Binding a nanobody to the SLAP domain-containing protein from Oceanobacillus

The target here is a SLAP domain-containing protein from the bacterium Oceanobacillus, and the site in question is awkward because it mixes two kinds of surface. Target strands supply greasy side chains such as Phe39, Leu40 and Ile123, while acidic residues, Glu36, Asp119 and Glu121, sit close by. A binder must cover the greasy parts without leaving the carboxylates unsatisfied, since a buried charge with no partner is costly. The exposed backbone of the strands offers hydrogen bonds too, but only to a partner that comes close enough.

Everything below, structures and binding effects alike, comes from computation; nothing has been measured at the bench.

The target chain reads: MQQLVFQSAWDKQIAPNDREKIIKLFNSSKDDLHTEITFLPIKQAFNHEHALLVTVLIHNFTDIDFPIENLQLSYYETNHPVAEHSFSFPGLTVTANTSMPWTFIFPHSSWLSEPLLQDGELIIIN

The binder is a nanobody, a single antibody domain that makes contact mainly through three loops, CDR1, CDR2 and CDR3. Its residues are numbered sequentially along the chain shown, not by an antibody scheme. The starting chain reads: QVQLAESGGGLVQPGGSLRLSCSASGGRVGLVIMGWYRQAPGKQRELVASIFERNPDSTNYADSVKGRFTISRDNVEKRVYLEMNNLKPEDTAVYYCNALSSSNEYWGQGTQVTVSS

Predicted complex (target, then binder):
Amino acid sequence: MQQLVFQSAWDKQIAPNDREKIIKLFNSSKDDLHTEITFLPIKQAFNHEHALLVTVLIHNFTDIDFPIENLQLSYYETNHPVAEHSFSFPGLTVTANTSMPWTFIFPHSSWLSEPLLQDGELIIIN
Amino acid sequence: QVQLAESGGGLVQPGGSLRLSCSASGGRVGLVIMGWYRQAPGKQRELVASIFERNPDSTNYADSVKGRFTISRDNVEKRVYLEMNNLKPEDTAVYYCNALSSSNEYWGQGTQVTVSS
Repeated sequence: MQQLVFQSAWDKQIAPNDREKIIKLFNSSKDDLHTEITFLPIKQAFNHEHALLVTVLIHNFTDIDFPIENLQLSYYETNHPVAEHSFSFPGLTVTANTSMPWTFIFPHSSWLSEPLLQDGELIIIN
Repeated sequence: QVQLAESGGGLVQPGGSLRLSCSASGGRVGLVIMGWYRQAPGKQRELVASIFERNPDSTNYADSVKGRFTISRDNVEKRVYLEMNNLKPEDTAVYYCNALSSSNEYWGQGTQVTVSS
């Protein structure tokens, strides 16, 4: 049975309204896919350092733990890659049959073109 | 496991038209992007057109095919189409259906398009 988990720092910091939005998104999507890791978009934004923040709900629909180690991600908008970056968060694992919200930060140096914050999707690059 | 099947290739005269179709079957995965690549003998595989699954108005075309080719999809049948008009000899290639999920990339076996008089 798919479970929703908030990483401890997220759990302490998240605004109640944002928590409720993520819970609703989880409940509407927890039965959609059963065979792979998926990233369900929540929001995109820029920070003060001109980095791109991509917030997703990570669904691990597999029976295998998914550690975030050397994870190569491409951020797509309007059907082309906009930013690409490698992520490692030691000790961060999306365990089997677990969904977890997470924000991936794409530094400005990782941009291939100017993000428009429209129709953003995350894709794992191999 | 997702399987992609192309159809609609063939031999056509310059100025002619073809419609390629690609269907995705198998596997319970969310496809994010579907599209078409082509490879002519001795050349690298190149993007022809692609389309977002969640927003079919979000399309991308190679410059060499803009205005002549149109990508579209059928939401009910889960198919993607490539309408190819005003075909030129330089469009001759094997055309491959391509799909991306969040975690995997899938390719069809390819269909030959030959534009020759």

In the starting model, CDR3 lies along the target's strands: binder Ser101, Ser103 and Asn104 hydrogen-bond to target Glu36, and binder Ser102 pairs backbone to backbone with target Ile124. CDR2 covers the region around target Asn79, Asp119 and Glu121, where binder Arg54 forms a salt bridge with Glu121. CDR1 adds binder Val32 and Ile33, against target Glu121, Tyr76 and Asn79. Each variant below changes the best design so far, the incumbent, and replaces it only if it is predicted to bind better.

The first variant carries Ser102Phe, in the middle of CDR3. Ser102 packs against target Thr38 and Phe39, its side chain hydrogen-bonds to the backbone of Phe39, and its own backbone pairs with Ile124. The mutation is predicted to impair binding, so the starting design remains the incumbent. The model gives no dependable placement for Phe102, so its contacts cannot be read. A likely reason is size: a large aromatic ring replaces a very small side chain where the two backbones run close together.

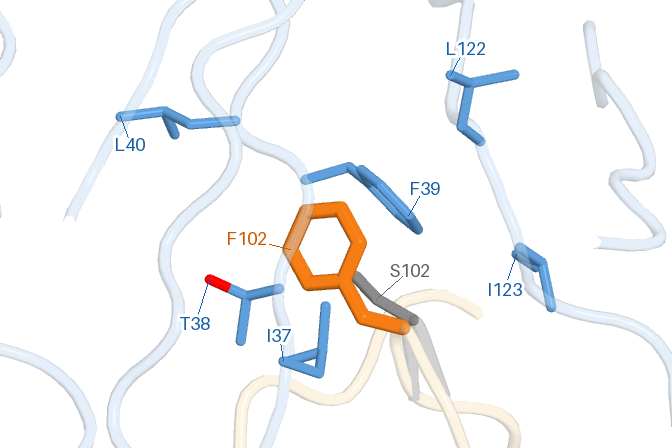
Ser102Phe laid onto the earlier design's pose, with the old side chain gray, the new one orange and target residues including Thr38, Phe39 and Ile124 blue. In every panel, a dashed line is a polar contact in that particular model; a bond that most other predictions lack is treated as absent in the text.

Next comes Arg28Pro, in CDR1. Arg28 sits at the margin of the interface, in only light contact with target Leu33 and His34. The variant is predicted to be damaging, and the incumbent stands. Here too the modelled pose is unreliable. Proline's rigid ring restricts the backbone, which may disturb the shape of the loop, though the sparse contacts of Arg28 do not prove it.

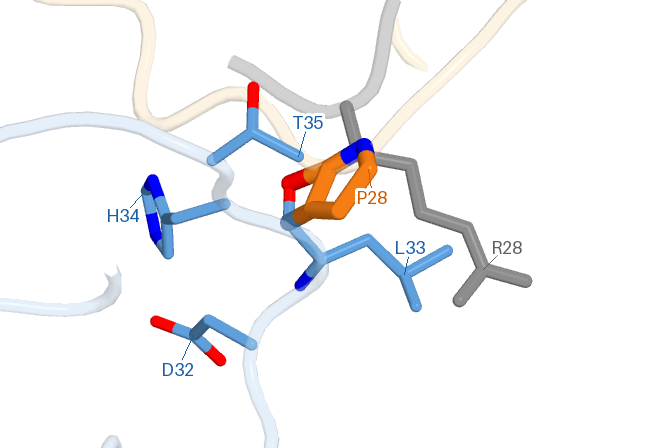
Arg28Pro in close-up, with target residues Asp32, Leu33, His34 and Thr35.

The third variant is Phe52Arg, in CDR2. Phe52 spreads its ring over target Glu77, Thr78, Asn79, Asp119 and Glu121, a largely polar group that includes three acids. The mutation is predicted to improve binding by a wide margin, and the variant becomes the new incumbent. Arg52 forms salt bridges with target Asp119 and Glu121, and its side chain also hydrogen-bonds to the backbone of Asp119. The probable reason is charge: a positive side chain suits an acidic patch better than a greasy ring does.

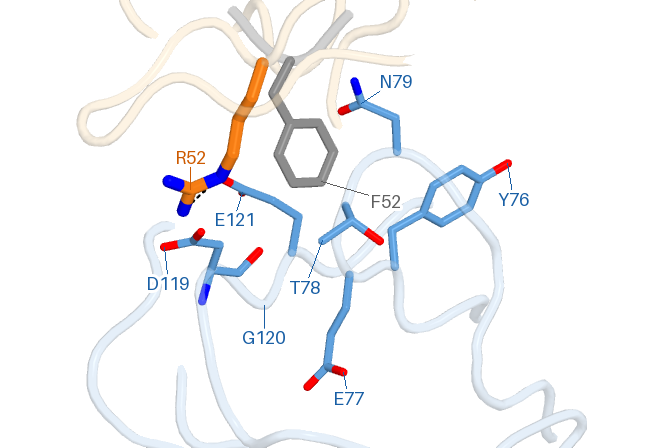
Phe52Arg in close-up, with target residues including Glu77, Asn79, Asp119 and Glu121.

Leu100Phe turns to the start of CDR3, where Leu100 packs against target Ile123, one greasy side chain on another. This variant is predicted to be severely damaging, and the Arg52 design stays in place. Phe100 still covers Ile123 and reaches target Tyr76 as well, so the loss does not come from missing contact at this position. Elsewhere, binder Val29 leaves target Asp32 and the backbone of binder Ser50 loses its hydrogen bond to target Asn79. Perhaps the larger ring fits only by pushing other parts of the binder out of place.

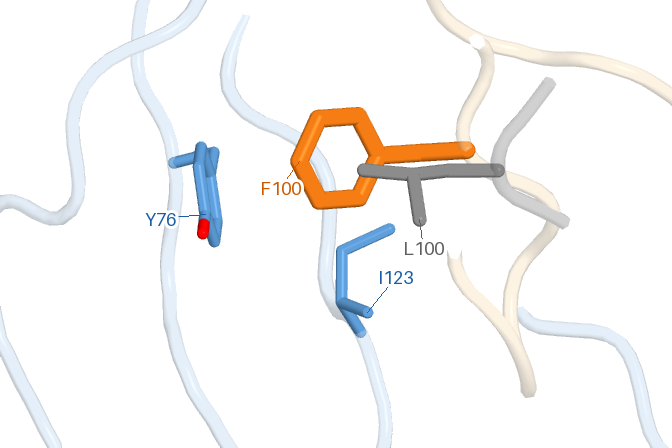
Leu100Phe in close-up, with target residues Tyr76 and Ile123.

Ser58Gln lies at the far end of CDR2, where Ser58 makes only slight contact with target Thr78, Asn79 and Asp119. It is predicted to impair binding strongly, and the incumbent is unchanged. On paper the new residue looks busy: the Gln58 side chain hydrogen-bonds to Asp119 and to the backbone of Thr78, and its own backbone bonds to Asn79. The contacts therefore do not explain the result. One possibility is that holding a long, flexible side chain in place costs more than these bonds return.

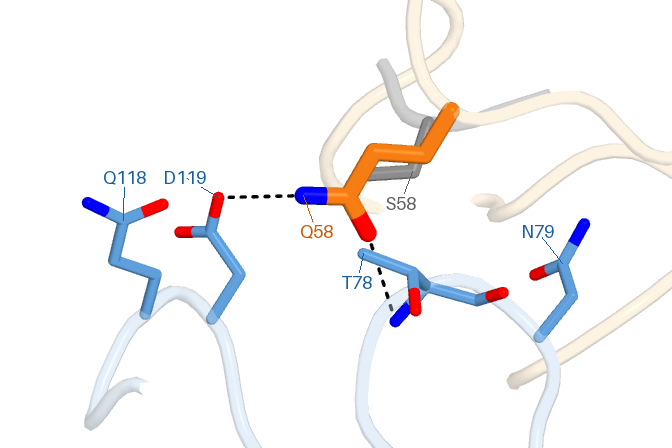
Ser58Gln in close-up, with target residues Thr78, Asn79, Gln118 and Asp119.

Leu100His returns to the CDR3 residue that packs on target Ile123, this time with a smaller, polar ring. The variant is predicted to be highly damaging, and the incumbent holds. His100 still rests on Ile123, but binder Ile33 no longer packs on target Asn79, and binder Ser50 loses its side-chain hydrogen bond to the same residue. The likeliest reason is polarity, because histidine is a poorer match than leucine for a greasy neighbor.

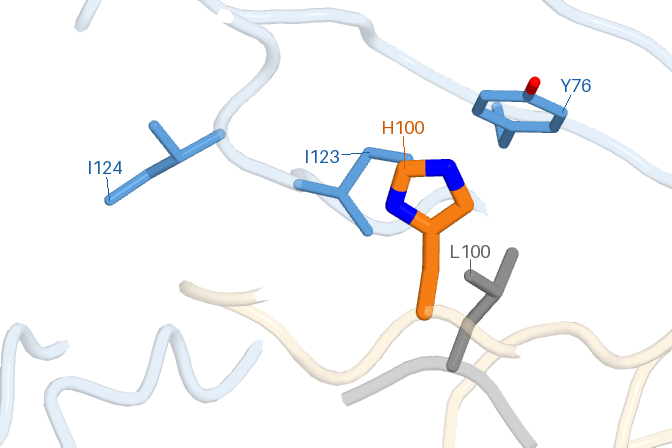
Leu100His in close-up, with target residues Tyr76, Ile123 and Ile124.

Ser58Asn takes up the end of CDR2 again, where Ser58 still has only light contact with target Thr78, Asn79 and Asp119. Asparagine carries the same amide group as glutamine on a side chain one carbon shorter. This mutation is predicted to be advantageous, and the incumbent now carries both Arg52 and Asn58. The Asn58 side chain hydrogen-bonds to target Asp119, while the backbone of binder Ser50 gives up its bond to Asn79. The shorter side chain may reach the acid at less cost than glutamine's.

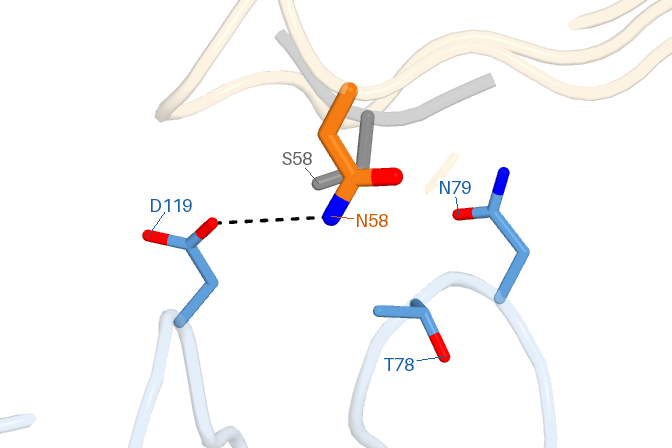
Ser58Asn in close-up, with target residues Thr78, Asn79 and Asp119.

Gly30Arg places a long, charged side chain in CDR1, where Gly30 just grazes target Thr38. The mutation is predicted to be tolerated, with binding about level, so the incumbent is kept. The binder shifts in its modelled pose. Arg30 forms a salt bridge with target Glu121 and packs on His34 and Leu40, but the backbones of binder Arg28 and Val29 lose their hydrogen bonds to target Asp32. It may be that the new charge pairing roughly pays for what the loop gives up.

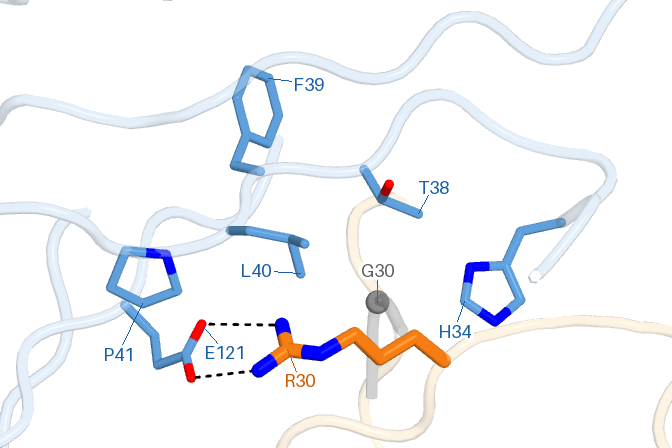
Gly30Arg in close-up, with target residues including His34, Leu40 and Glu121.

Val32Phe also falls in CDR1, where Val32 packs against target Glu121 and Ile123. The variant is predicted to be badly damaging, and the incumbent remains. No trustworthy pose emerges for Phe32, so there are no new contacts to compare. Size is again the simplest suspect, as the ring needs more room than valine's compact side chain.

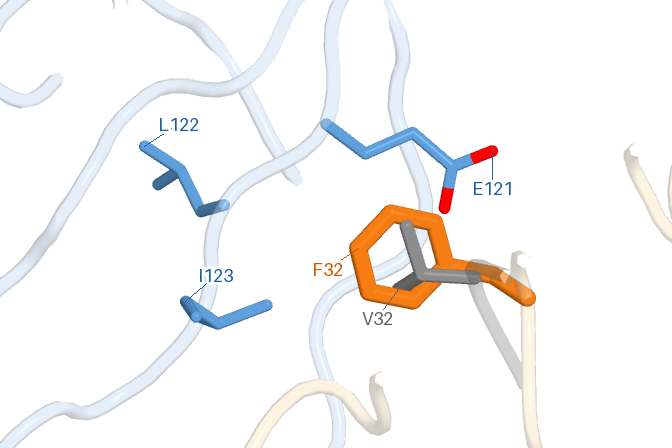
Val32Phe in close-up, with target residues Glu121, Leu122 and Ile123.

Gly30Thr tries a smaller, uncharged side chain at the glycine that grazes target Thr38. It is predicted to impair binding, and the incumbent is retained. Thr30 packs on target His34 and hydrogen-bonds to it through both side chain and backbone, yet binder Arg28 and Val29 again lose their backbone bonds to Asp32. Arg30 brought the same losses and was tolerated, so they cannot be the whole story. A plausible difference is that threonine has no charge to offer Glu121.

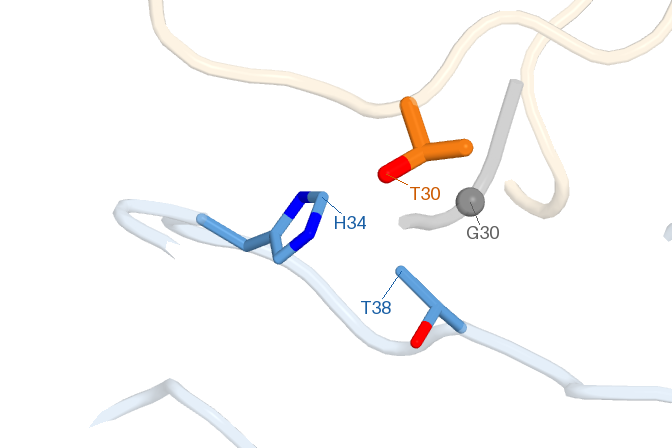
Gly30Thr in close-up, with target residues His34 and Thr38.

Val29Ser concerns the CDR1 residue that packs on target Ser29, Asp32 and Leu40 and whose backbone hydrogen-bonds to Asp32. The mutation is predicted to be tolerated, neither clearly helping nor hurting, and the incumbent is not replaced. Ser29 of the binder keeps the backbone bond and adds a side-chain hydrogen bond to Asp32, but no longer packs on target Ser29 or Leu40. A polar contact seems to have been exchanged for greasy ones at little net cost.

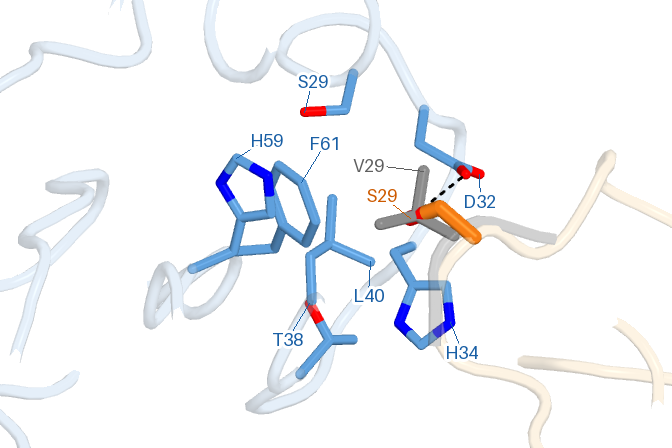
Val29Ser in close-up, with target residues including Ser29, Asp32 and Leu40.

Ser102Thr comes back to the middle of CDR3, where Ser102 packs on target Thr38, bonds through its side chain to the backbone of Phe39 and pairs through its backbone with Ile124. The variant is predicted to improve binding and becomes the incumbent, joining Thr102 to Arg52 and Asn58. Thr102 keeps both hydrogen bonds and now packs on Phe39 and Ile124 as well as Thr38. Threonine is serine plus one methyl group, which probably adds greasy contact without the bulk of a phenylalanine ring.

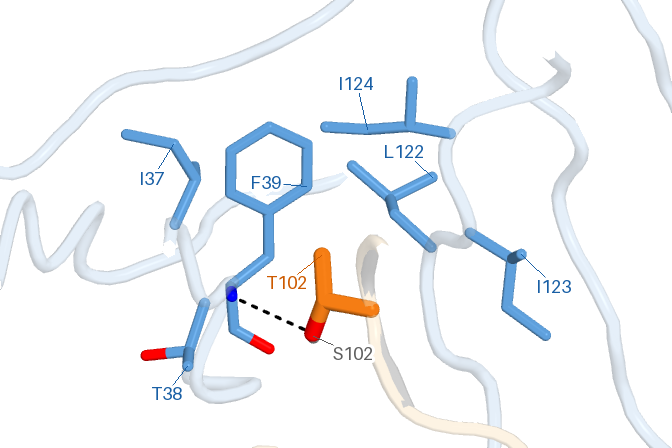
Ser102Thr in close-up, with target residues including Thr38, Phe39 and Ile124.

Ser103Pro affects the neighboring residue, whose side chain hydrogen-bonds to target Glu36 and to the backbone of Ile37. It is predicted to be severely damaging, leaving the incumbent as it was. Pro103 has no reliable modelled position. Proline's side chain cannot form hydrogen bonds, so both of serine's would be lost, which is a reasonable explanation for the drop.

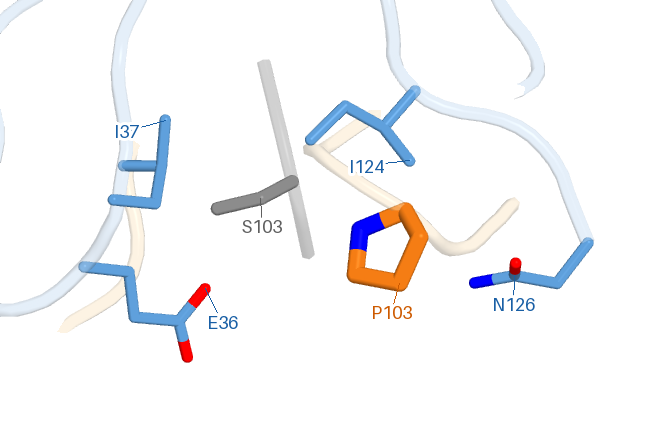
Ser103Pro in close-up, with target residues Glu36, Ile37, Ile124 and Asn126.

Ser50Tyr is a change at the start of CDR2, where Ser50 makes slight contact with target Asn79. The mutation is predicted to impair binding greatly, and the incumbent stays. The model does not settle on a pose for Tyr50. The likely trouble is bulk, a big ring taking the place of one of the smallest side chains.

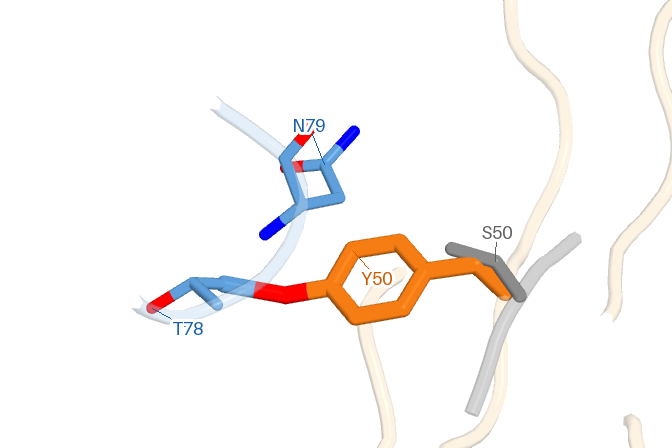
Ser50Tyr in close-up, with target residues Thr78 and Asn79.

Ser103Thr keeps the hydroxyl group at the CDR3 position that bonds to target Glu36 and the backbone of Ile37. Even so, it is predicted to be damaging, and the incumbent carries on. Thr103 holds its bond to Glu36 and gains a backbone bond to target Asn126, but its link to the Ile37 backbone disappears, as do the backbone bonds from binder Arg28 and Val29 to Asp32. Losing the Ile37 bond may be what matters, since proline could not make it either.

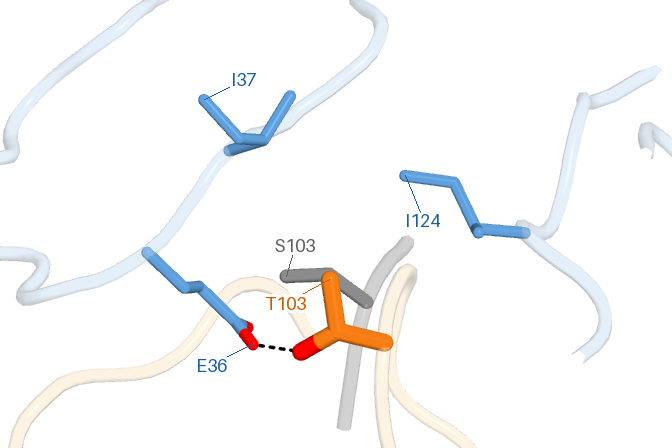
Ser103Thr in close-up, with target residues Glu36, Ile37 and Ile124.

Gly27Ala adds a single methyl group at the beginning of CDR1, where Gly27 lightly touches target Asp32, Leu33 and His34. The variant is predicted to impair binding, and the incumbent is kept. Ala27 has no lasting contact with the target. Nearby, the backbone of binder Arg28 now bonds to target Thr35 instead of Asp32, and binder Val29 loses its own bond to Asp32. Glycine is the most flexible residue, so the loop may depend on that freedom here.

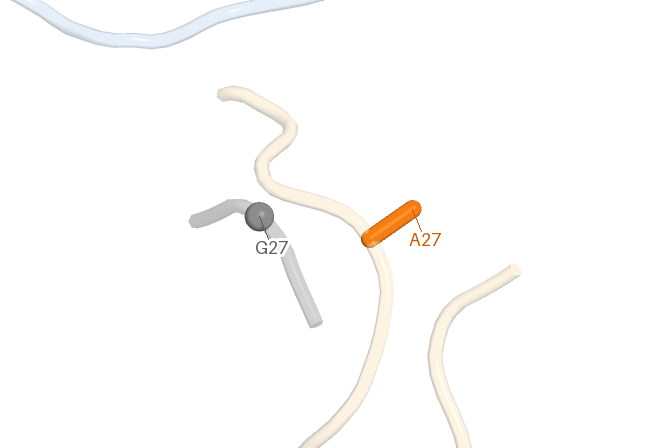
Gly27Ala with the old binder laid onto the new pose; no target residue is close enough to be drawn.

Ser101Asp puts a negative charge in CDR3, where Ser101 hydrogen-bonds to target Glu36. The mutation is predicted to be heavily damaging, and the incumbent is unchanged. The pose cannot be trusted in detail, but charge offers a simple reason: aspartate and glutamate are both normally negative and should repel each other.

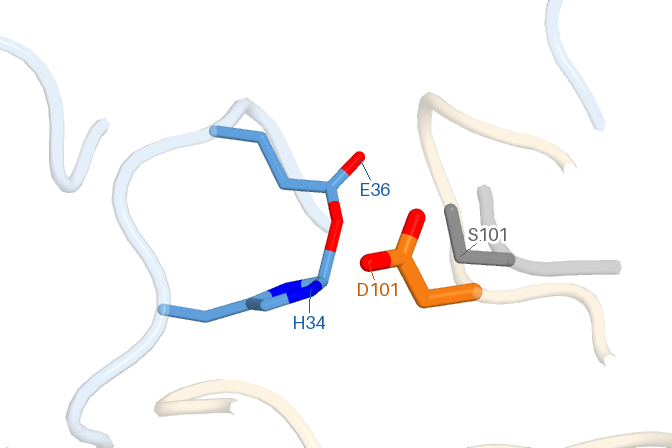
Ser101Asp laid onto the earlier design's pose, with target residues His34 and Glu36.

The best design of the series is therefore the incumbent with Phe52Arg + Ser58Asn + Ser102Thr, predicted to bind far better than the starting nanobody. Its chain reads: QVQLAESGGGLVQPGGSLRLSCSASGGRVGLVIMGWYRQAPGKQRELVASIRERNPDNTNYADSVKGRFTISRDNVEKRVYLEMNNLKPEDTAVYYCNALSTSNEYWGQGTQVTVSS

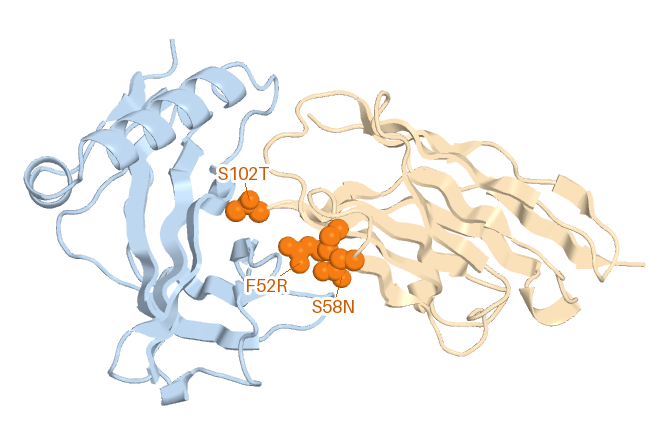
The whole final complex, with the target pale blue, the binder pale orange and the side chains that differ from the start shown as orange spheres.

What does this target want from a binder? The predictions favor positive charge facing its acids. Binder position 52 carries the largest single gain, where arginine meets target Asp119 and Glu121, and Arg54 makes a second salt bridge to Glu121. Position 58 favors a short amide that reaches Asp119; the longer glutamine fares much worse despite making more bonds.

In CDR3, the predictions favor small hydroxyl side chains, each suited to its place. Position 102 gains from threonine but not from phenylalanine. Position 103 does best with serine, as both threonine and proline lose ground. Position 101 faces Glu36, so a negative charge there is best avoided. Position 100 favors leucine against Ile123 over either ring tried, phenylalanine or histidine.

Compact residues also look best at positions 32 and 50, where the one large aromatic tried at each is strongly disfavored. The edge of CDR1 is less uniform: position 29 accepts valine or serine, position 30 accepts glycine or arginine but not threonine, and glycine at 27 and arginine at 28 are better left alone. Above all, a longer list of contacts does not guarantee a better prediction. Side chains that match the local charge and fit the available space are the safer choice.